The starting design was a nanobody (VHH) of 121 residues directed against a DUF7480 domain-containing protein from Franconibacter.

Target sequence: MKGEKVCFFVANPKNYQPVFIAINPRETPMKERFFFSDKALLKVTDGQLCVPPSFYKFENGRQYIADYVLSPNGLDGGDKFTNRSVTVGFEIANGRAYFIKLNNDEY

Starting nanobody: QVQLVESGGGLVQAGDSLRLSCAASGLTSSIGAMGWFRQAPGREREFVASIKSSGRTLYGTDSVKGRFAISRDNAKNTMYLQMNSLKPEDTAVYYCAAASSSGYAYYYSYWGQGTQVTVSS

Backbone model:
């Protein structure tokens, strides 16, 4: 869907910013999940991490898993040993993203 | 709580292989994910790889993919990083980290002391 962006809520965002994000269709075999982008050009803004269509083109009717790793912004910020990792599933339907509950083996 | 001990680092030549281990002890039943991070002098810490208790894996860069393999022995609460075709740019202190699961977020609050990997040309 062109023009659609997908945003993830980031709890307690503080100064955390992504250092890694990967987005894959849900059906992607686990072995193939080695394929991902390590260029985190996205930012957490106003407690949200948004993925514009210029970064990833989502298709209507497909399910996806996003994986991202957050780090405190800056050189060894005061909380330098508290990286966060998030795995979230969602479906694109009618130009909107809907949260889905993944199977336990998909987290 | 949870203690992590890395081993397997060392000095090797380019093209060599190394296998890092990370043994977890303590309240390990709460561990939902384990991972490797590395830090070279003067650089920010870099995500290398992670593995969830489900066996789901992630790798941090294309240069690591195909050369490094992460695995976990749940019975021993030990995570491994097999590093093949090592290059001088892989030189860094490698840190083991562990996270408890909390909903869909994993907070890496347990860290090992780090193990030095040095790859000479």

Nothing was measured experimentally; all structures and binding effects are computational predictions. Residues are numbered sequentially along each chain, not by an antibody convention.

The nanobody's CDR3 ran alongside target residues N83, S85 and T87, pairing backbone to backbone. CDR2 lay against target F20, D67 and the C-terminal residues D105 to Y107. From the framework, F37 and F47 met target V69, while R45 and W111 met target F81. Each variant was made from, and compared with, the best design so far, called the incumbent.

## Variant 1: R56F

Phenylalanine replaced R56 in CDR2. The arginine formed a salt bridge with target D67, hydrogen-bonded to the backbone of E106, touched M30, E106 and Y107, and lay near the like-charged R33.

The variant scored below the starting design and could not be placed reliably on the target. Losing the salt bridge and hydrogen bond probably outweighed any relief of repulsion from target R33.

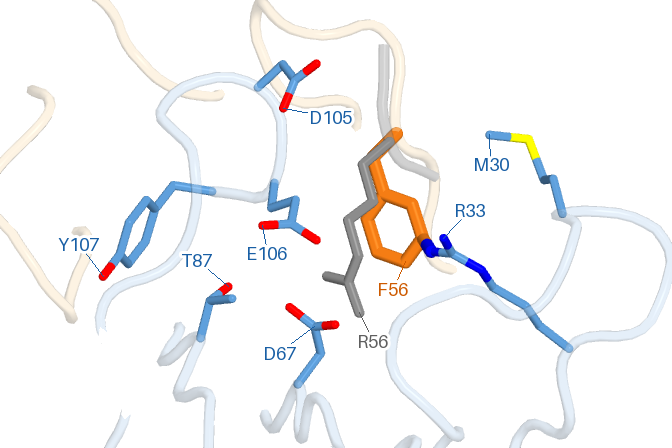
R56F, with the old side chain gray, the new one orange, and target residues including R33, D67 and E106 blue. Only one of the repeated predictions is pictured each time, with dashes for its possible hydrogen bonds; the discussion ignores those that don't recur across predictions.

## Variant 2: L58A

L58 in CDR2, which rested against target F20 and D67, was shortened to alanine. The result was a large predicted loss. The binding geometry became uncertain, plausibly because a methyl group could not fill the space that leucine had occupied.

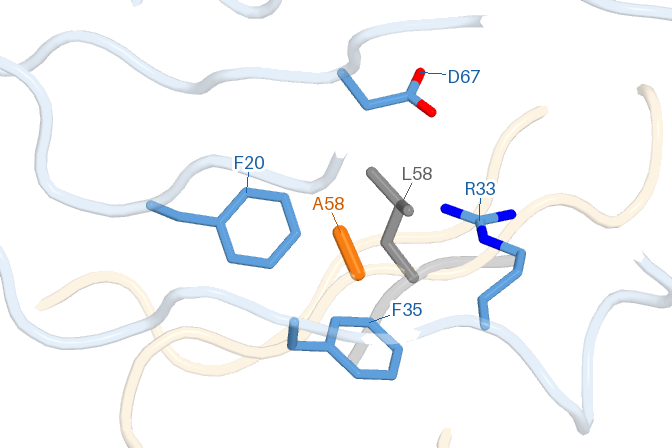
L58A beside target F20, R33, F35 and D67.

## Variant 3: Y107R

The binder's own Y107, in CDR3, lay against target R84 and was changed to arginine. This replacement was predicted to be deleterious. No dependable arrangement emerged, but exchanging an aromatic ring for a positive charge beside R84 may have turned a favorable contact into repulsion.

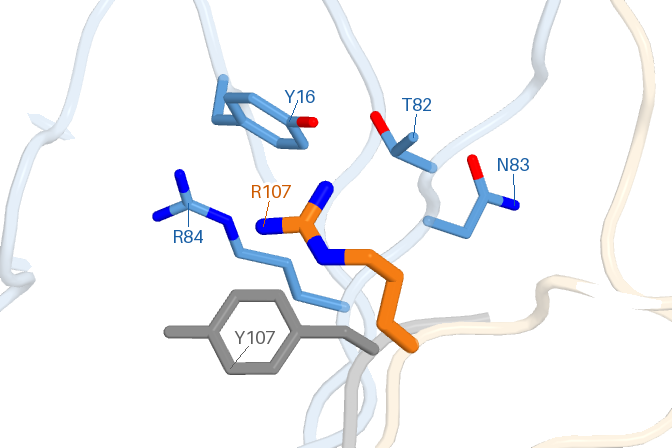
Binder replacement Y107R near target T82, N83 and R84.

## Variant 4: L58W

Tryptophan took the place of binder L58 against target F20 and D67. The variant ranked far lower than the incumbent. Its position on the target was unresolved, and the double ring may have been too bulky for the site.

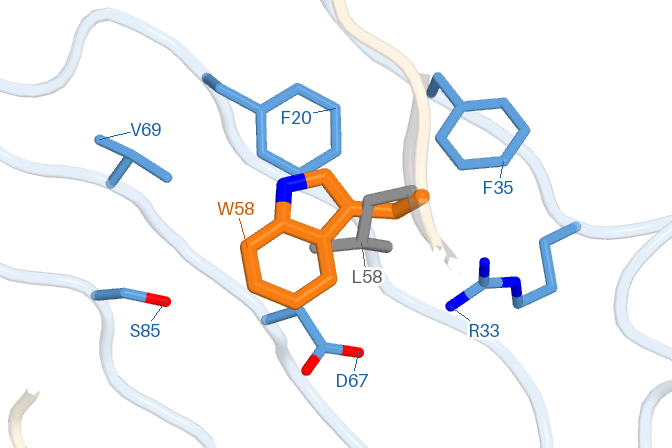
L58W among target F20, D67, V69 and S85.

## Variant 5: R56D

Aspartate reversed the charge of binder R56, the salt-bridge partner of target D67. By the score, this design was greatly inferior. No trustworthy complex was obtained. A short acidic side chain would be expected to repel D67 and could not donate the hydrogen bond to target E106.

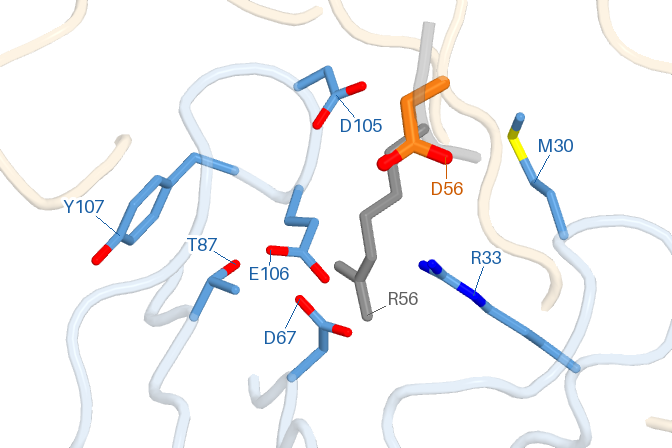
R56D with target R33, D67, D105 and E106.

## Variant 6: L58F

Binder L58 was replaced by phenylalanine, putting an aromatic ring where leucine had touched target F20 and D67. The variant scored far below the incumbent and had no well-defined placement. Hydrophobicity alone seemed insufficient, perhaps because a flat ring could not reproduce leucine's branched shape.

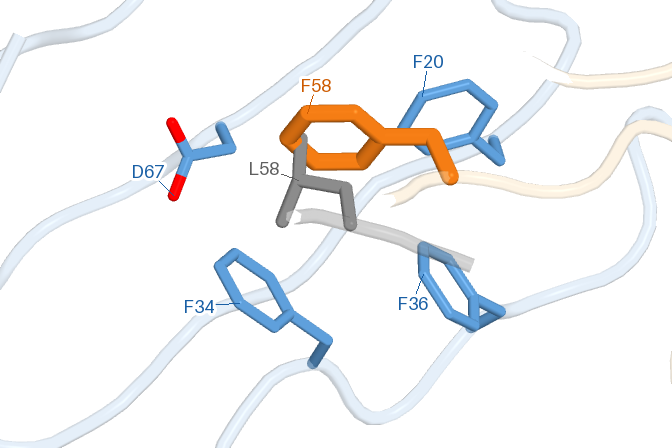
L58F near target F20, F34, F36 and D67.

## Variant 7: K52W

K52 in CDR2 hydrogen-bonded to target T87 and leaned on target Y107; it was exchanged for tryptophan. A large predicted loss followed. The new contacts could not be established, so the cause may have been the missing amino group, the added bulk, or both.

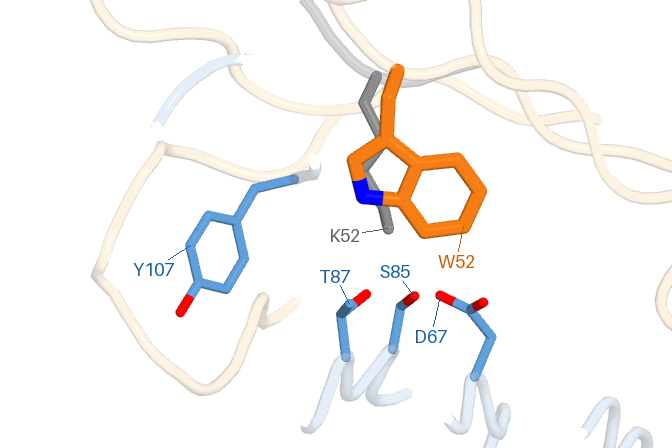
K52W with target D67, S85, T87 and Y107.

## Variant 8: Y108Q

Glutamine replaced Y108 in CDR3, which lay against target N83 and shared a backbone hydrogen bond with it. The replacement was predicted to be strongly deleterious, and it left the complex poorly defined. Glutamine can make the same backbone bond, which suggested that the tyrosine side chain mattered, through packing or by supporting the loop.

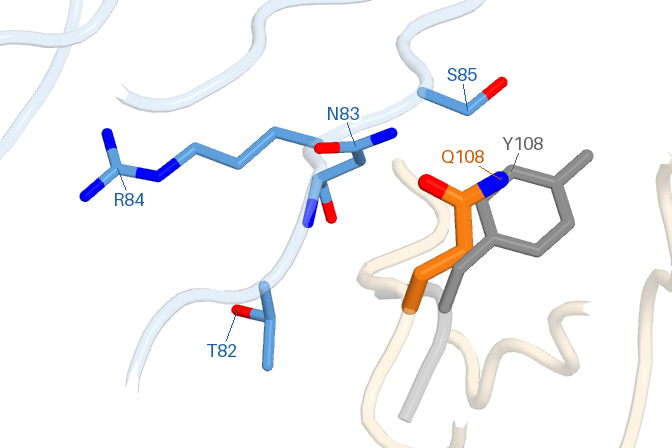
Y108Q alongside target T82 to S85.

## Variant 9: R56M

Methionine, long and flexible but uncharged, replaced binder R56 where it bonded to target D67 and E106. This variant ranked lower than the incumbent. Its orientation was uncertain, and length without a positive, hydrogen-bonding tip appeared to be a poor substitute.

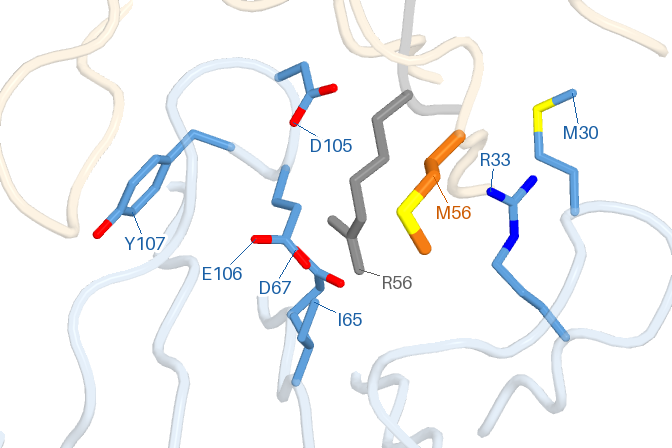
R56M amid target M30, I65, D67 and E106.

## Variant 10: L58Y

Binder L58, the neighbor of target F20 and D67, was changed to tyrosine. The design scored far below the incumbent, with no reliable binding geometry. Since alanine and all three aromatic replacements had fared badly, the site probably required something close to leucine in both size and shape.

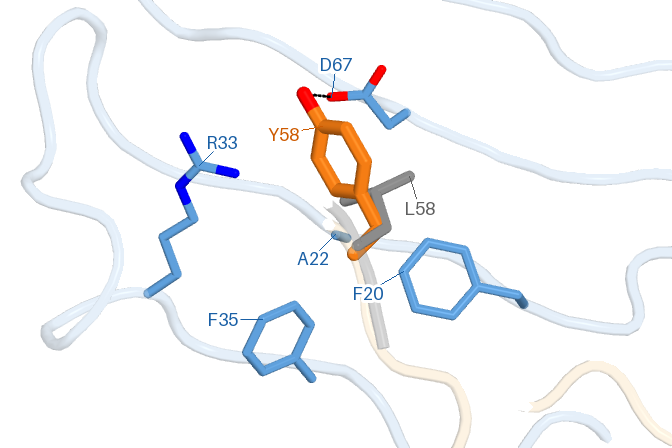
L58Y beside target F20, A22, F35 and D67.

## Variant 11: R56K

Lysine replaced binder R56, changing the group that bonded to target D67 and E106 while keeping its charge. The replacement was predicted to be neutral, and the starting design remained the incumbent.

Lysine preserved the salt bridge and the hydrogen bond, although it no longer touched target Y107. Those polar interactions were probably what phenylalanine, aspartate and methionine had lacked.

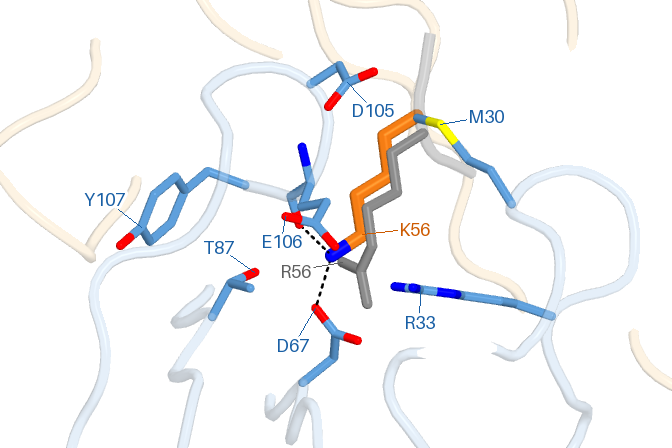
R56K with target M30, D67, E106 and Y107.

## Variant 12: T57L

T57 in CDR2, which only grazed target R33 and F34, became leucine. The variant scored above the starting design and became the incumbent.

L57 settled against target M30. Elsewhere, binder Y59 also reached M30 and binder Y95 met target F81, while binder R56 lost its packing against target E106. A larger nonpolar side chain suits methionine, and this contact, with the accompanying adjustments, likely explained the gain.

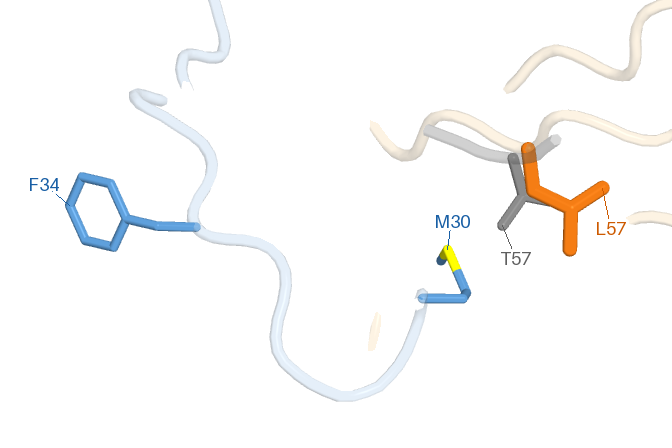
T57L next to target M30 and F34.

## Variant 13: S54K

With T57L in place, lysine replaced S54 in CDR2. The serine had touched target D105 and hydrogen-bonded to the backbone of target Y107. The change was predicted to be beneficial and was carried forward.

K54 lay against target Y107, and binder G55 and R56 gained backbone hydrogen bonds to that residue, although binder Y104 lost contact with it. Closer backbone pairing may have supplied the benefit. A positive charge could also suit the acidic end of the target, but no new salt bridge appeared.

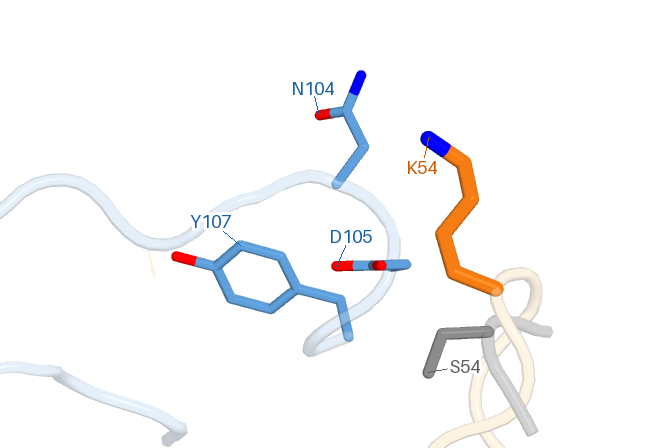
S54K near target N104, D105 and Y107.

## Variant 14: A105P

Proline replaced A105 in CDR3, a residue in only marginal contact with target S85 and V86. The variant ranked far lower than the T57L+S54K incumbent.

Proline did contact V86, but the backbone hydrogen bond from binder Y104 to target T87 disappeared, as did those from binder G55 and R56 to target Y107. Its ring restricts the backbone and probably distorted CDR3, with effects that spread to CDR2.

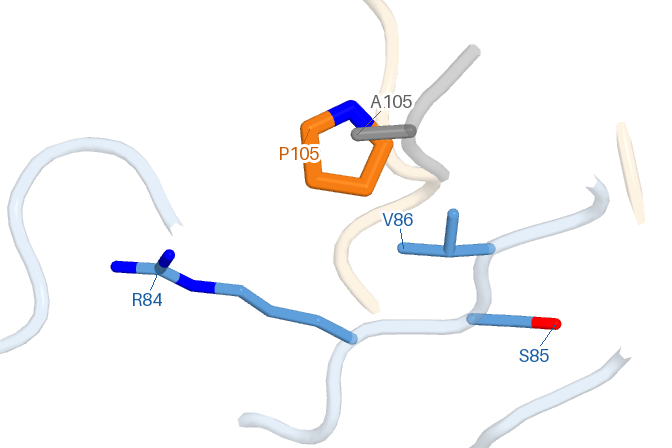
A105P opposite target R84, S85 and V86.

## Variant 15: Y106W

Y106 in CDR3, which touched target S85 and paired with its backbone, was enlarged to tryptophan. This design was superior by the score and took over as the incumbent.

W106 kept both interactions and extended its packing to target T87 and Y107. The broader ring apparently covered more of the target without disturbing the backbone pairing.

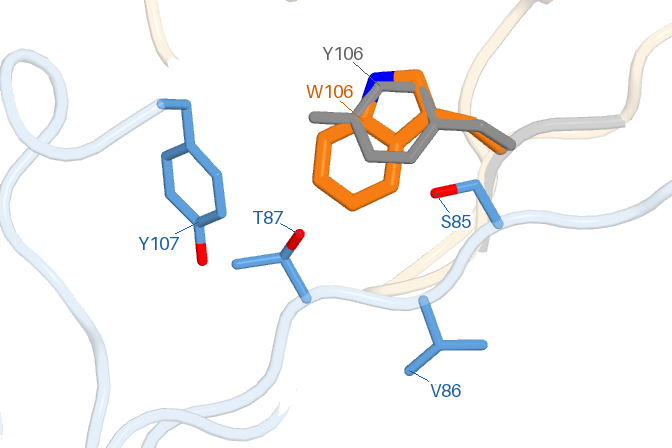
Y106W with target S85, V86, T87 and Y107.

## Variant 16: Y108R

Arginine replaced binder Y108, which still lay against target N83 and bonded to its backbone. The predicted loss was large, and the nanobody could not be positioned with confidence. Because neutral glutamine had also fared badly, removal of the tyrosine ring was a likelier explanation than charge alone.

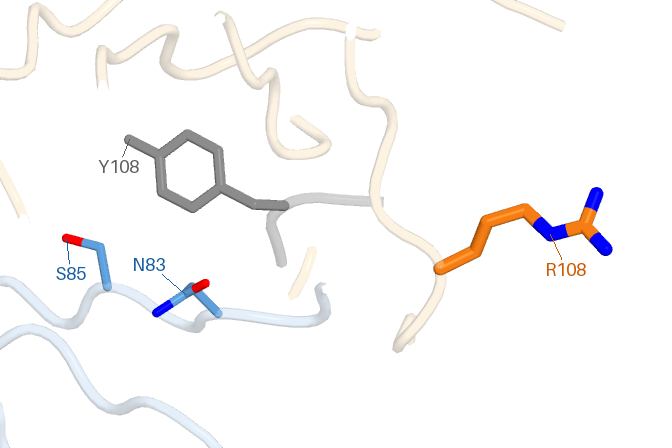
Y108R superimposed on the earlier design's pose, near target N83 and S85.

## Variant 17: Y104F

Y104 in CDR3, paired through its backbone with target T87, lost its hydroxyl group on replacement by phenylalanine. The variant scored about level with the incumbent and was not retained.

F104 kept the backbone bond and gained contacts with target V88 and F99. The hydroxyl seemed dispensable, but the contacts did not explain why the extra packing brought no gain.

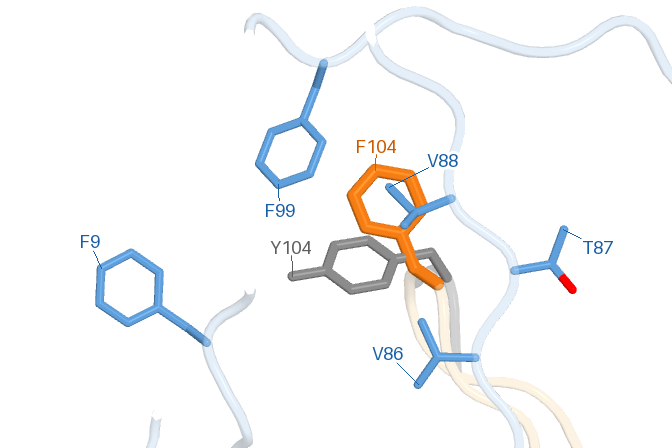
Y104F among target T87, V88 and F99.

## Variant 18: R56I

Isoleucine replaced binder R56. In the incumbent, the arginine bonded to target D67 and E106, paired with the backbone of target Y107, and nestled among I65, T87, E106 and Y107.

The replacement was predicted to be strongly deleterious, and no reliable complex resulted. As with the other uncharged replacements, loss of the side chain's polar bonds was the probable cause, perhaps compounded by branching close to the backbone.

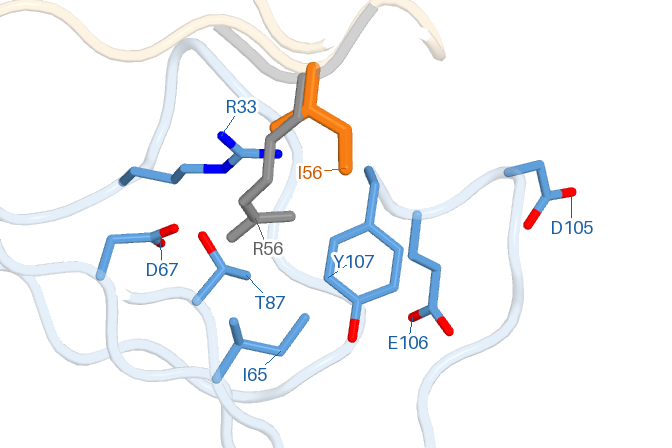
R56I superimposed on the earlier design's pose, with target I65, D67, E106 and Y107.

## Variant 19: R56K

Lysine again replaced binder R56, the partner of target D67, E106 and Y107, this time in the T57L+S54K+Y106W background. The variant scored below the incumbent and was set aside.

K56 retained the salt bridge to D67 and the hydrogen bond to E106, but lacked arginine's packing and its backbone bond to target Y107. Binder K54 and G55 also lost their hold on that residue. The same replacement had been neutral in the starting design, suggesting that arginine became more important once CDR2 paired closely with the target's C-terminus.

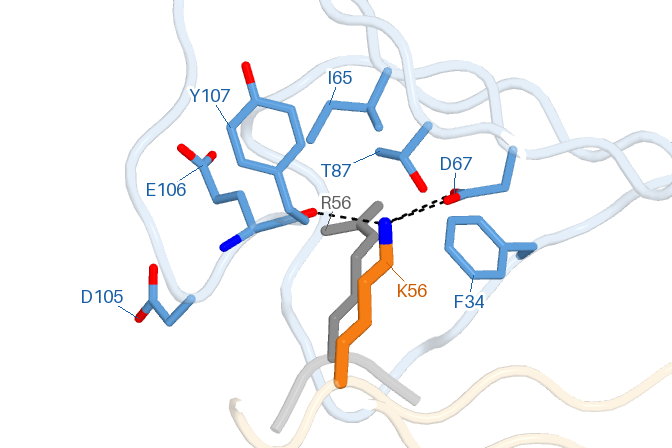
R56K in the later background, with target I65, D67, E106 and Y107.

## The final design and the target's preferences

The best design overall was T57L+S54K+Y106W. It ranked far higher than the starting design, and its interface was predicted with confidence.

Final nanobody: QVQLVESGGGLVQAGDSLRLSCAASGLTSSIGAMGWFRQAPGREREFVASIKSKGRLLYGTDSVKGRFAISRDNAKNTMYLQMNSLKPEDTAVYYCAAASSSGYAWYYSYWGQGTQVTVSS

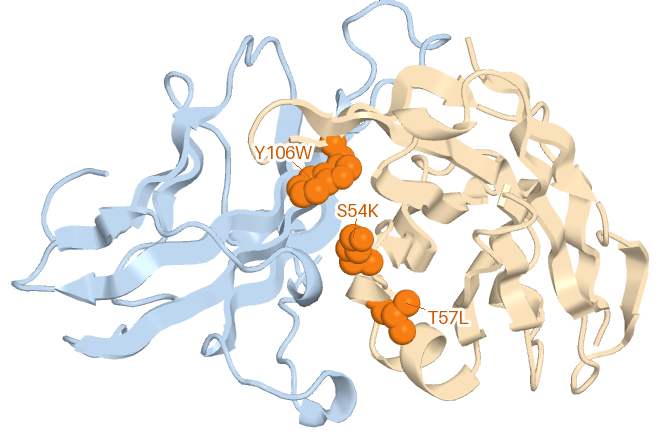
The final complex, with the target pale blue, the binder pale orange, and the side chains of K54, L57 and W106 as orange spheres.

In CDR2, the predictions favored a positive side chain at position 56 to meet target D67 and the E106 backbone, preferably arginine in the final background. They also favored keeping lysine at 52, beside target S85 and T87, and leucine at 58, against target F20. Gains came from the neighboring positions, with nonpolar leucine at 57 against target M30 and lysine at 54 against target Y107.

In CDR3, the predictions favored intact backbone pairing from binder positions 104, 106 and 108 to target T87, S85 and N83, together with aromatic side chains: tyrosine or phenylalanine at 104, tryptophan at 106, and tyrosine at 107 and 108. Framework residues F37, R45, F47, Y95 and W111 covered target F20, V69, F81 and N83, although their importance was not tested by replacement.

The changes to avoid in the binder, by these predictions, were an uncharged or acidic residue at 56, alanine or an aromatic ring at 58, tryptophan at 52, proline at 105, arginine at 107, and glutamine or arginine at 108.